The target was a DUF469 family protein from a Lentisphaerota bacterium.

Target sequence: MKKRFRKKFAVGEFYRPWFAVSAEITAMGEGDQADFVSRFIAAAEALDMVCDGAIGETELEVAFDTGRMATANEERRRQFLDQVKAWPEIVKIEATELQ

Starting nanobody, numbered sequentially along its chain: QVQLVETGGGSVQAGDSLTLSCAASERSFRIVSMGWYRQVPGKEREPVAALFIPSGIPNYADSVEGRFTISRDNAKNTMYLRMSSLKPEDTAVYYCAALRFNIKGPSYEYWGQGTQVTVSS

Here is the predicted structure of the unmutated complex.
């Protein structure tokens, strides 16, 4: 069982709103994977979000900075998820709530 | 389970510089924030610096701002704390910490074992 030492590590003045996704993706060749990653990043940037994560052969795990624009953070999260879940490369996708 | 390993601690004189490193021993796909805390015996751990991973935005405690720099090497999955203009008051055990997200359930905080930094006059 893990124990929390400091509940304020990622809150207060160090806090920024975020969410994360975990997706199962189709296997791709290197060129196709690079194109997919570029399109994924562009989709996030089009919604004023920045992301970082890792992609494997059949999995993708990414965290998003939704920015300081307090309005519309949840709307942008939903728009992103609705858009990408329709992509042929996305077998399934799960996300955290906005944190 | 994420394991964090701190290195780079040691004894130095006031005014010196020292760089701490924190490496995850396994892939850390799900780390959303990493940072440094320090503890003097008999006191609570205090925040020193943190890096928000998606955007790379750093935050610093007032006592170290302008002297310490936090950074990350994505290729090595390693976080660094460069400490300049060290003072005896910076003497402490420095702990690396990470916030890991989970899709199904709460996020968890993981902590390293700590590395001693001693600054002599």
């Amino acid at each position: 069982m893990k124990k929390r030492f400091r509940k304020k590590f990622a809150v207060g003045e160090f806090y920024r709103p975020w969410f994360a996704v975990s997706a199962e993706i189709t296997a791709m060749g290197e060129g196709d994977q690079a194109d997919f990653v570029s399109r994924f990043i562009a989709a996030a940037e089009a919604l004023d979000m920045v992301c970082d994560g890792a992609i494997g052969e059949t999995e993708l795990e990414v965290a998003f900075d939704t920015g300081r624009m307090a309005t519309a953070n949840e709307e942008r999260r939903r728009q992103f998820l609705d858009q990408v879940k329709a992509w042929p490369e996305i077998v399934k996708i799960e996300a955290t709530e906005l944190q | 389970q994420v394991q964090l390993v701190e290195t780079g601690g040691g004894s130095v004189q006031a005014g010196d510089s020292l760089t701490l490193s924190c490496a995850a021993s396994e892939r850390s796909f799900r780390i959303v924030s990493m940072g440094w805390y320090r503890q003097v015996p008999g006191k609570e751990r205090e925040p020193v610096a943190a890096l928000f991973i998606p955007s790379g935005i750093p935050n610093y405690a007032d006592s170290v701002e302008g002297r310490f720099t936090i950074s990350r090497d994505n290729a090595k999955n390693t976080m660094y704390l460069r400490m300049s203009s060290l003072k005896p008051e910076d003497t402490a055990v420095y702990y690396c910490a990470a916030l890991r997200f989970n899709i199904k359930g709460p996020s968890y905080e993981y902590w390293g074992q700590g590395t001693q930094v001693t600054v002599s006059s």

All structures and binding outcomes here were computed predictions, not measurements.

## Variant 1

Phe52Val changed a binder residue in CDR2 that lay against target Arg16, Trp18 and Asp65. The edit was predicted to weaken binding, and the starting design remained the parent sequence. No reliable pose emerged, but the short, branched valine probably could not cover the surface that the ring had.

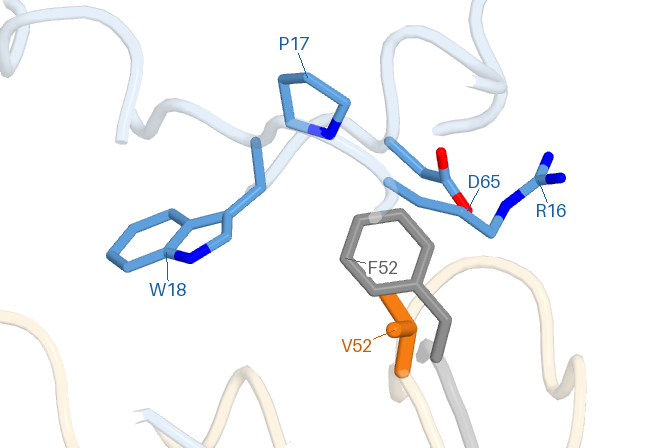
Phe52Val near target Arg16, Trp18 and Asp65, with the old side chain gray, the new one orange and target residues blue. Dashes in these pictures mark polar contacts in a single prediction; only those that persist from model to model count as bonds in the text.

## Variant 2

Val32Thr altered a CDR1 side chain resting on target Trp18. The variant was expected to be a much weaker binder and could not be placed with confidence. Threonine has nearly valine's shape, so the likely cost was a hydroxyl replacing a methyl group beside the target's indole ring.

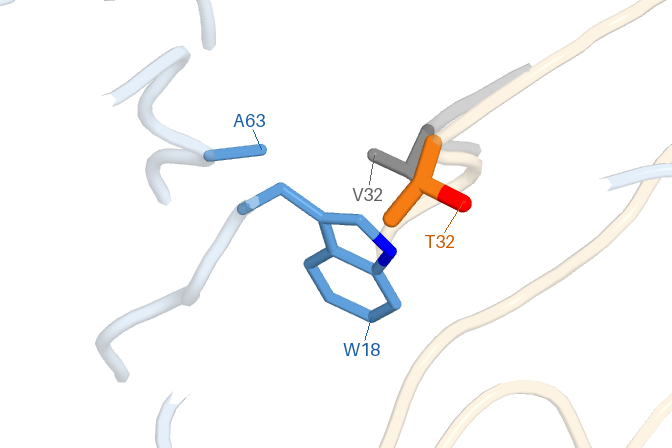
Val32Thr, overlaid on the parent pose, near target Trp18 and Ala63.

## Variant 3

Gly35Ser + Phe52His + Ser55Gly spanned CDR1 and CDR2. Gly35 had grazed target Phe9, Phe52 had met target Arg16, Trp18 and Asp65, and Ser55 had hydrogen-bonded to that same aspartate. Together they were predicted to weaken binding. The pose was uncertain; a more polar ring at 52 and the missing hydroxyl at 55 were both plausible causes.

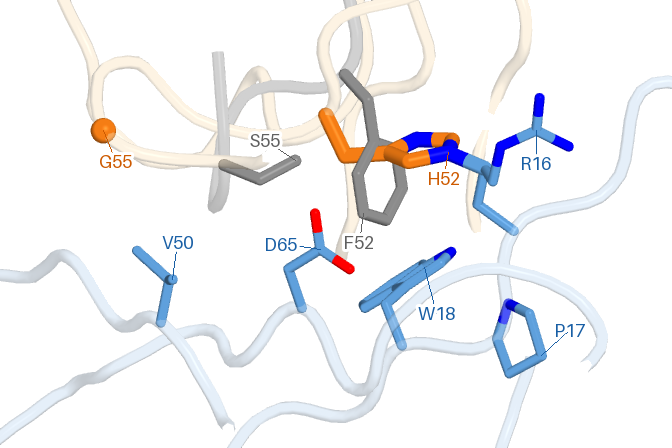
Phe52His + Ser55Gly near target Arg16, Trp18 and Asp65.

## Variant 4

In Ile57Lys + Phe101Leu + Tyr108Lys, CDR2's Ile57 had touched target Arg16, CDR3's Phe101 had covered target Trp18 and Ala20, and Tyr108 had lacked a steady partner. A weaker binder was expected, with no dependable pose. Lysine may have been repelled by the target arginine, or leucine may have covered too little surface.

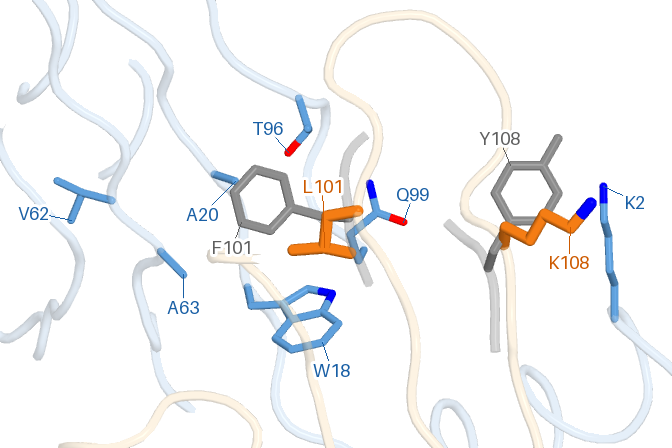
Phe101Leu + Tyr108Lys near target Trp18, Ala20 and Gln99.

## Variant 5

Ile53Asn + Ile57Glu + Asn102Ser changed two CDR2 residues and one in CDR3. Ile57 had leaned on target Arg16, while Ile53 and Asn102 had only brushed target Asp52 and Thr96, respectively. The combination was predicted to weaken binding greatly and gave no trustworthy pose. Making both isoleucines polar may have disturbed CDR2, though no edit could be singled out.

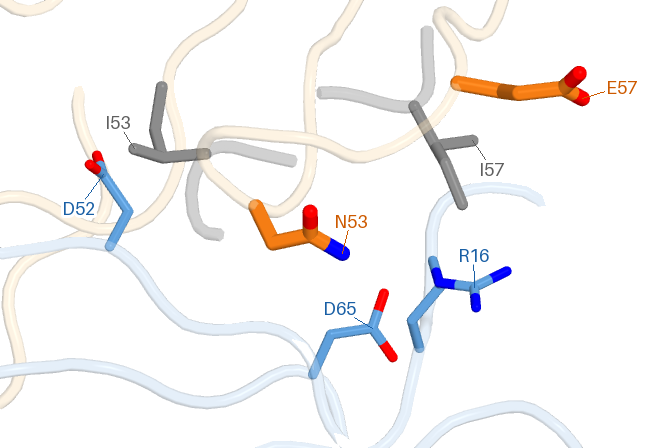
Ile53Asn + Ile57Glu, overlaid on the parent pose, near target Arg16, Asp52 and Asp65.

## Variant 6

Ser55Gly, now alone, removed the CDR2 side chain that hydrogen-bonded to target Asp65. This variant was expected to be a weaker binder, and its placement was unresolved. Glycine has no hydroxyl to offer a carboxylate and also loosens the backbone, either of which could have mattered.

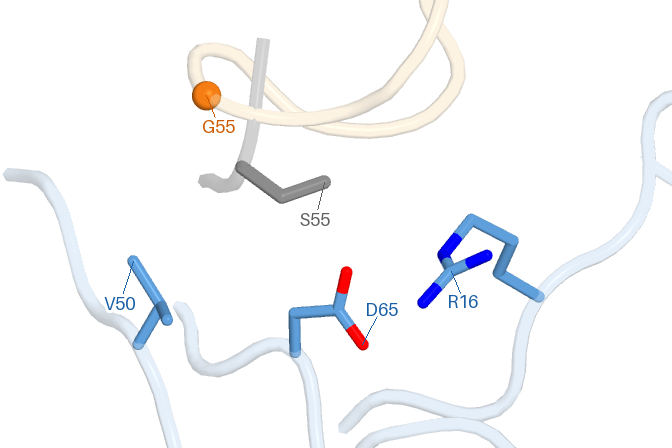
Ser55Gly, overlaid on the parent pose, near target Arg16, Val50 and Asp65.

## Variant 7

Ile103His replaced a CDR3 residue nestled against target Val21, Ser22, Glu94 and Ala95, on neighboring strands. It was predicted to weaken binding sharply. No convincing pose was found, but a flat, polar imidazole probably fitted this site less well than a branched hydrocarbon.

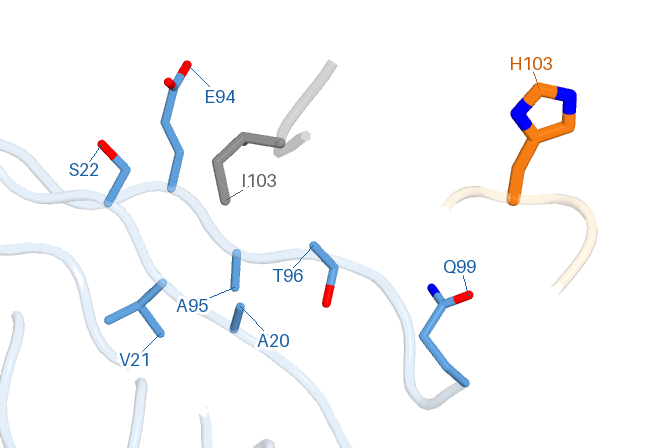
Ile103His, overlaid on the parent pose, near target Val21, Ser22, Glu94 and Ala95.

## Variant 8

Phe29Ser changed a CDR1 ring that sat on target Ala54. The edit was predicted to strengthen binding, and the variant became the parent sequence. Ser29 kept the contact with target Ala54 and added a hydrogen bond to target Glu61. A small hydrogen-bond donor apparently suited this spot beside a carboxylate.

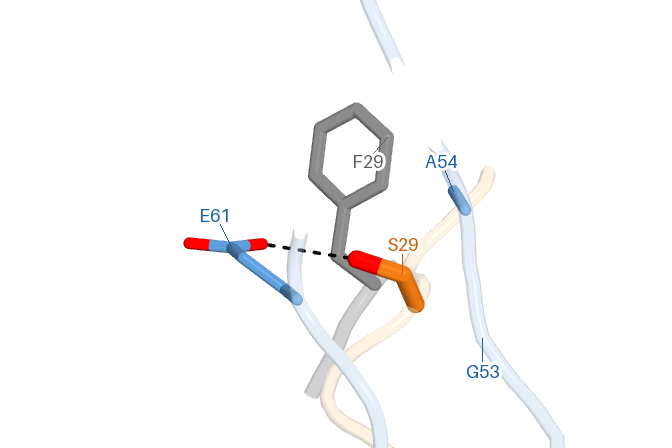
Phe29Ser near target Gly53, Ala54 and Glu61.

## Variant 9

Val32Asp + Asn59Tyr + Leu99Pro touched every CDR. The binder's Val32 had contacted target Trp18 and Ala63, its Asn59 target Phe14, and its Leu99 target Phe9. The result was expected to be a far weaker binder, and no pose was credible. A charge at 32 fitted the earlier sign that polarity was unwelcome there, but proline could also have distorted CDR3.

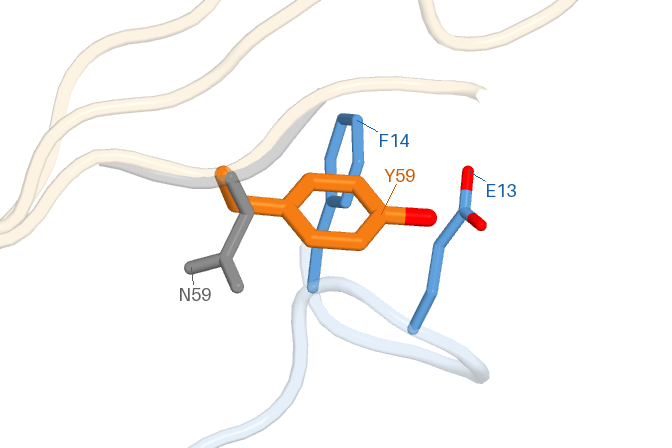
Asn59Tyr, overlaid on the parent pose, near target Glu13 and Phe14.

## Variant 10

Ser29Leu replaced the CDR1 serine that touched target Ala54 and hydrogen-bonded to target Glu61. It was predicted to weaken binding, so serine stayed. Leu29 lost the hydrogen bond and hardly reached target Ala54, although binder Ile57 gained contact with target Arg16. Hydrophobic bulk seemed a poor exchange for the hydroxyl.

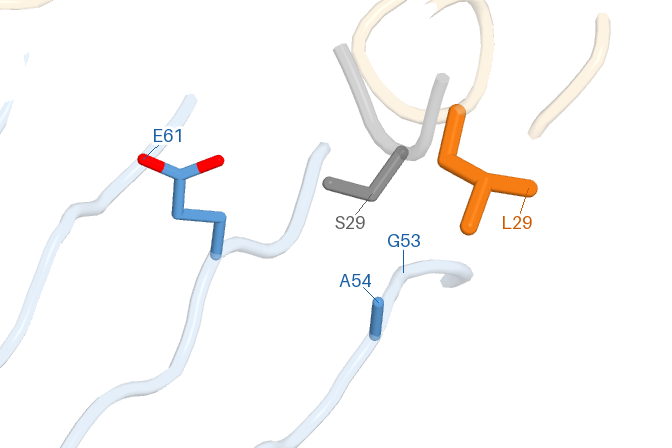
Ser29Leu near target Gly53, Ala54 and Glu61.

## Variant 11

Phe101Trp enlarged the CDR3 ring lying over target Trp18 and Ala20. Expected to be a stronger binder, this variant became the parent sequence. Trp101 kept those partners and extended to target Glu61. Elsewhere, binder Ile57 gained contact with target Arg16, while binder Leu99 lost its contact with target Phe9. The broader indole probably covered the target's strands more fully.

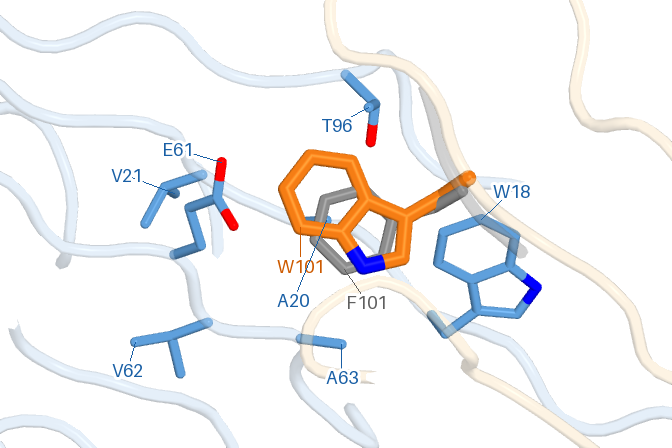
Phe101Trp near target Trp18, Ala20 and Glu61.

## Variant 12

Pro54Ser altered the CDR2 residue pressed against target Ala63, Phe64 and Asp65. The edit was predicted to weaken binding substantially and left the pose in doubt. Proline likely supplied both a compact nonpolar surface and a rigid turn, neither of which serine could provide.

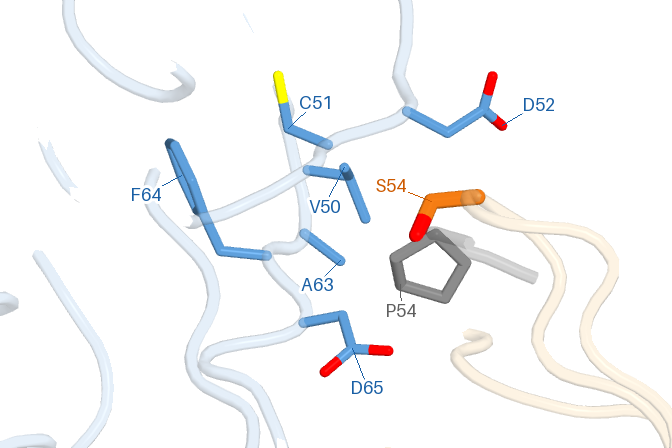
Pro54Ser, overlaid on the parent pose, near target Ala63, Phe64 and Asp65.

## Variant 13

Arg30Ile + Phe52Tyr + Asn59Ser changed CDR1's Arg30, which formed a salt bridge with target Glu61, along with two CDR2 residues. Phe52 had lain against target Arg16, Trp18 and Asp65, and Asn59 against target Phe14. A much weaker binder was expected, without a reliable pose. Losing the salt bridge was one possible cause, and crowding by the tyrosine hydroxyl another.

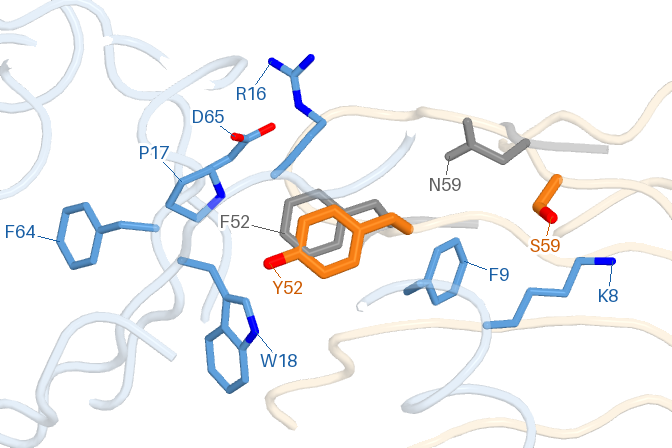
Phe52Tyr + Asn59Ser near target Arg16, Trp18 and Asp65.

## Variant 14

Ser33Gln + Asn102Val + Tyr108Glu involved residues with little contact. CDR1's Ser33 had by now only skimmed target Val11; in CDR3, Asn102 had grazed target Thr96 and Tyr108 had no consistent partner. The set was predicted to strengthen binding, and all three edits entered the parent sequence.

Gln33 reached target Phe9, while Val102 remained marginal and Glu108 unengaged. Binder Leu99 regained target Phe9, and binder Trp101 spread onto target Val21 and Ser22. Binder Ile57 and Ile103 lost their contacts with target Arg16 and Val21, respectively. Better enclosure of target Phe9 may have helped, but no edit was tested alone.

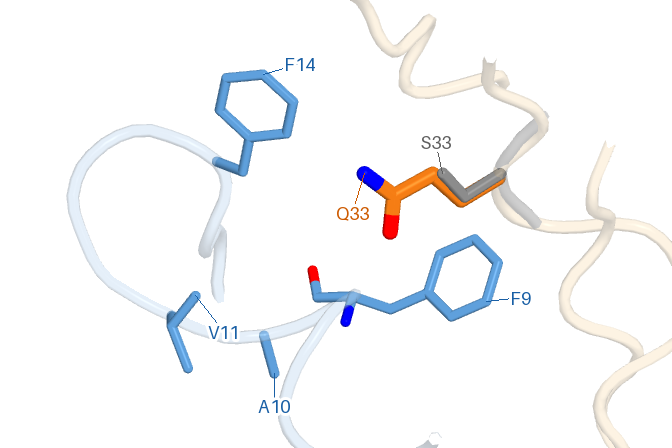
Ser33Gln near target Phe9, Val11 and Phe14.

## Variant 15

Trp101Phe reversed an earlier CDR3 edit, at a residue now spanning target Trp18, Ala20, Val21, Ser22 and Glu61. The reversal was predicted to weaken binding, and tryptophan was retained. Phe101 held target Trp18 and Ala20 and picked up target Ala63 but lost the rest, while binder Ile103 recovered target Val21. Comparisons in both directions thus suggested that the larger ring's reach mattered.

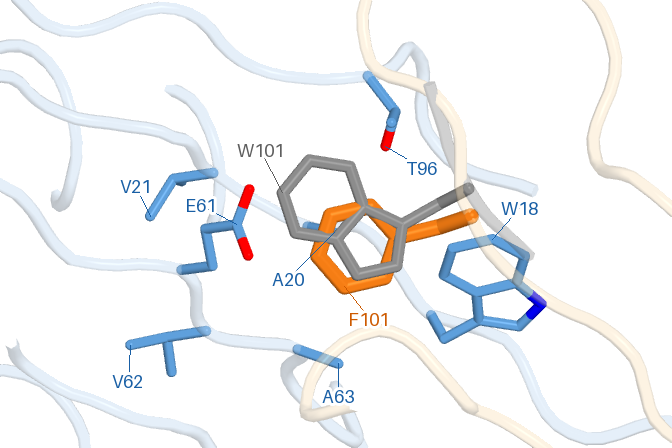
Trp101Phe near target Trp18, Ala20, Val21 and Glu61.

## Variant 16

Pro54Tyr + Ile57His + Glu109Asp changed CDR2 and CDR3. Pro54 had fitted against target Ala63, Phe64 and Asp65, Ile57 had lightly touched target Arg16 and Asp65, and Glu109 had rested on target Phe9. The variant was expected to be a far weaker binder and could not be positioned reliably. Losing proline was a reasonable suspect, given Pro54Ser, though the other edits may have contributed.

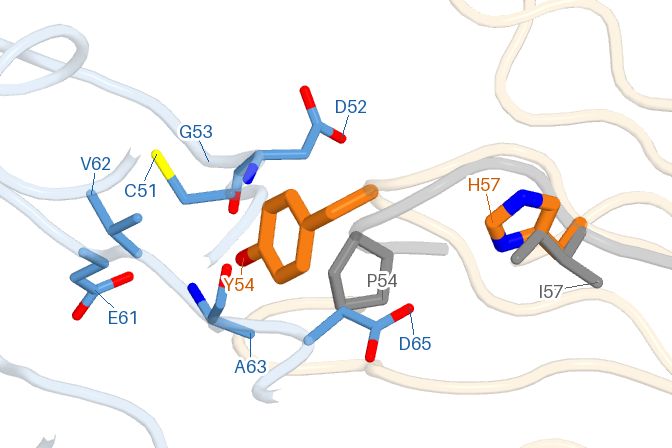
Pro54Tyr + Ile57His, overlaid on the parent pose, near target Asp52, Ala63 and Asp65.

## Variant 17

Arg30Tyr + Phe52Leu + Ile57Thr replaced the CDR1 arginine paired with target Glu61, the CDR2 ring against target Arg16, Trp18 and Asp65, and an isoleucine at the fringe of target Arg16 and Asp65. These edits were predicted to weaken binding.

Tyr30 hydrogen-bonded to target Glu61, Leu52 kept the ring's partners, and Thr57 met target Arg16. Binder Pro54 traded target Asp65 for Cys51, and binder Leu99 and Ile103 gained target Trp18 and Val21, respectively. However, target Glu61 lost both its salt bridge and its hydrogen bond from binder Ser29, which may have outweighed the gains.

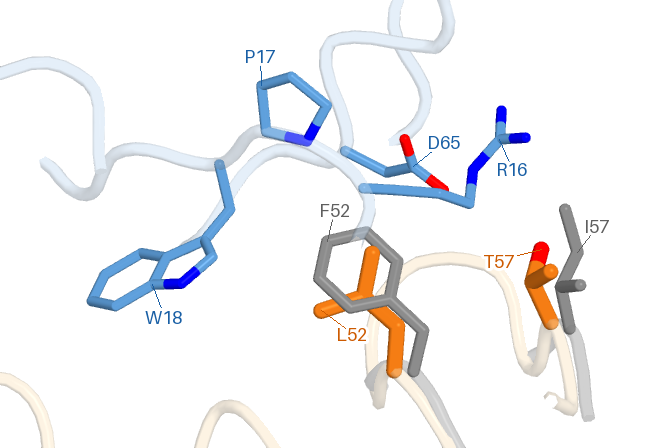
Phe52Leu + Ile57Thr near target Arg16, Trp18 and Asp65.

## Variant 18

Ser29Phe + Leu99Glu + Ser107Asn began from CDR1's Ser29, which touched target Ala54 and hydrogen-bonded to target Glu61. In CDR3, Leu99 had lain on target Phe9, and Ser107 had skirted target Trp18 and Gln99. Predicted binding was essentially unchanged, and the parent sequence was kept.

Phe29 retained only target Ala54, and binder residues 99 and 109 both lost target Phe9. In exchange, Glu99 formed a salt bridge with target Arg6, Asn107 met target Trp18 and hydrogen-bonded to target Gln99, and binder Arg30 hydrogen-bonded to target Ser22. Gains and losses seemed to cancel.

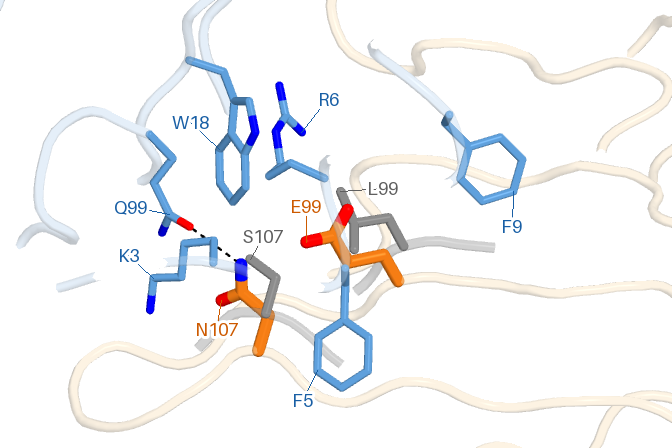
Leu99Glu + Ser107Asn near target Arg6, Phe9, Trp18 and Gln99.

## Variant 19

Phe52Asp put a carboxylate in place of the CDR2 ring contacting target Arg16, Trp18 and Asp65. It was predicted to weaken binding severely, with no dependable pose. Although aspartate might have paired with the target arginine, it probably sacrificed nonpolar coverage and brought a like charge near target Asp65.

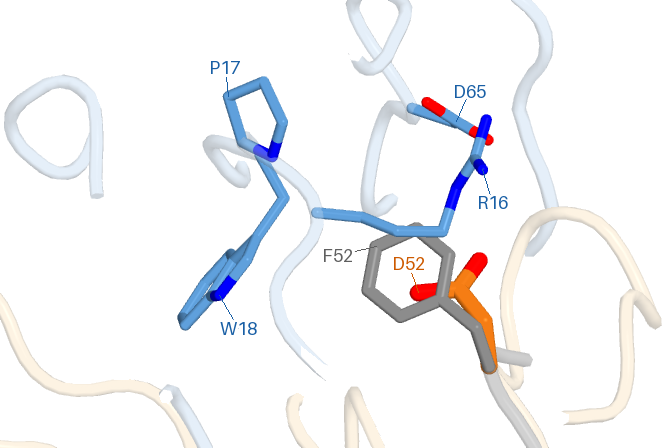
Phe52Asp, overlaid on the parent pose, near target Arg16, Trp18 and Asp65.

## The overall best design

Variant 14 ranked best, carrying Phe29Ser + Ser33Gln + Phe101Trp + Asn102Val + Tyr108Glu relative to the start. It had a confidently modeled interface and was expected to be a much stronger binder than the starting nanobody.

Final sequence: QVQLVETGGGSVQAGDSLTLSCAASERSSRIVQMGWYRQVPGKEREPVAALFIPSGIPNYADSVEGRFTISRDNAKNTMYLRMSSLKPEDTAVYYCAALRWVIKGPSEEYWGQGTQVTVSS

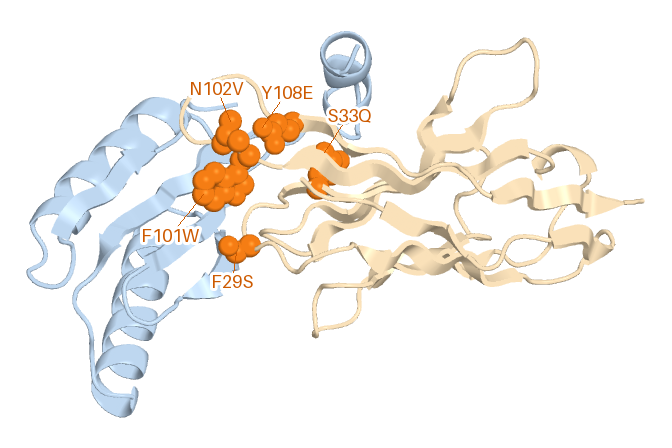
The final complex, with the target pale blue, the binder pale orange and side chains that differ from the start as orange spheres.

## What the predictions favored

The predictions favored nonpolar coverage of the target's strands around Trp18, Ala20 and Ala63. On the binder, this meant valine at 32, phenylalanine at 52, rigid proline at 54, tryptophan's broad ring at 101 and branched isoleucine at 103. Single edits making any of these smaller or more polar were predicted to weaken binding.

The target's acidic residues favored hydrogen-bond donors and positive charges. Binder Ser55 served target Asp65, and binder Ser29 and Arg30 served target Glu61, although Arg30 was never changed alone. Framework Arg72 and Lys76 formed salt bridges with target Asp52, while framework Asp62 sat near the like charge of target Glu13; none of these was varied.

Target Phe9 was enclosed by binder Gln33, Tyr37, Ala97, Leu99 and Glu109, and target Phe14 by binder Pro47, Ala50 and Asn59, though no single edit tested these contacts. The clearest things to avoid were polarity at binder positions 32, 54 and 103, negative charge at 52, and loss of the serine hydroxyl at 29 or 55 without compensating contacts.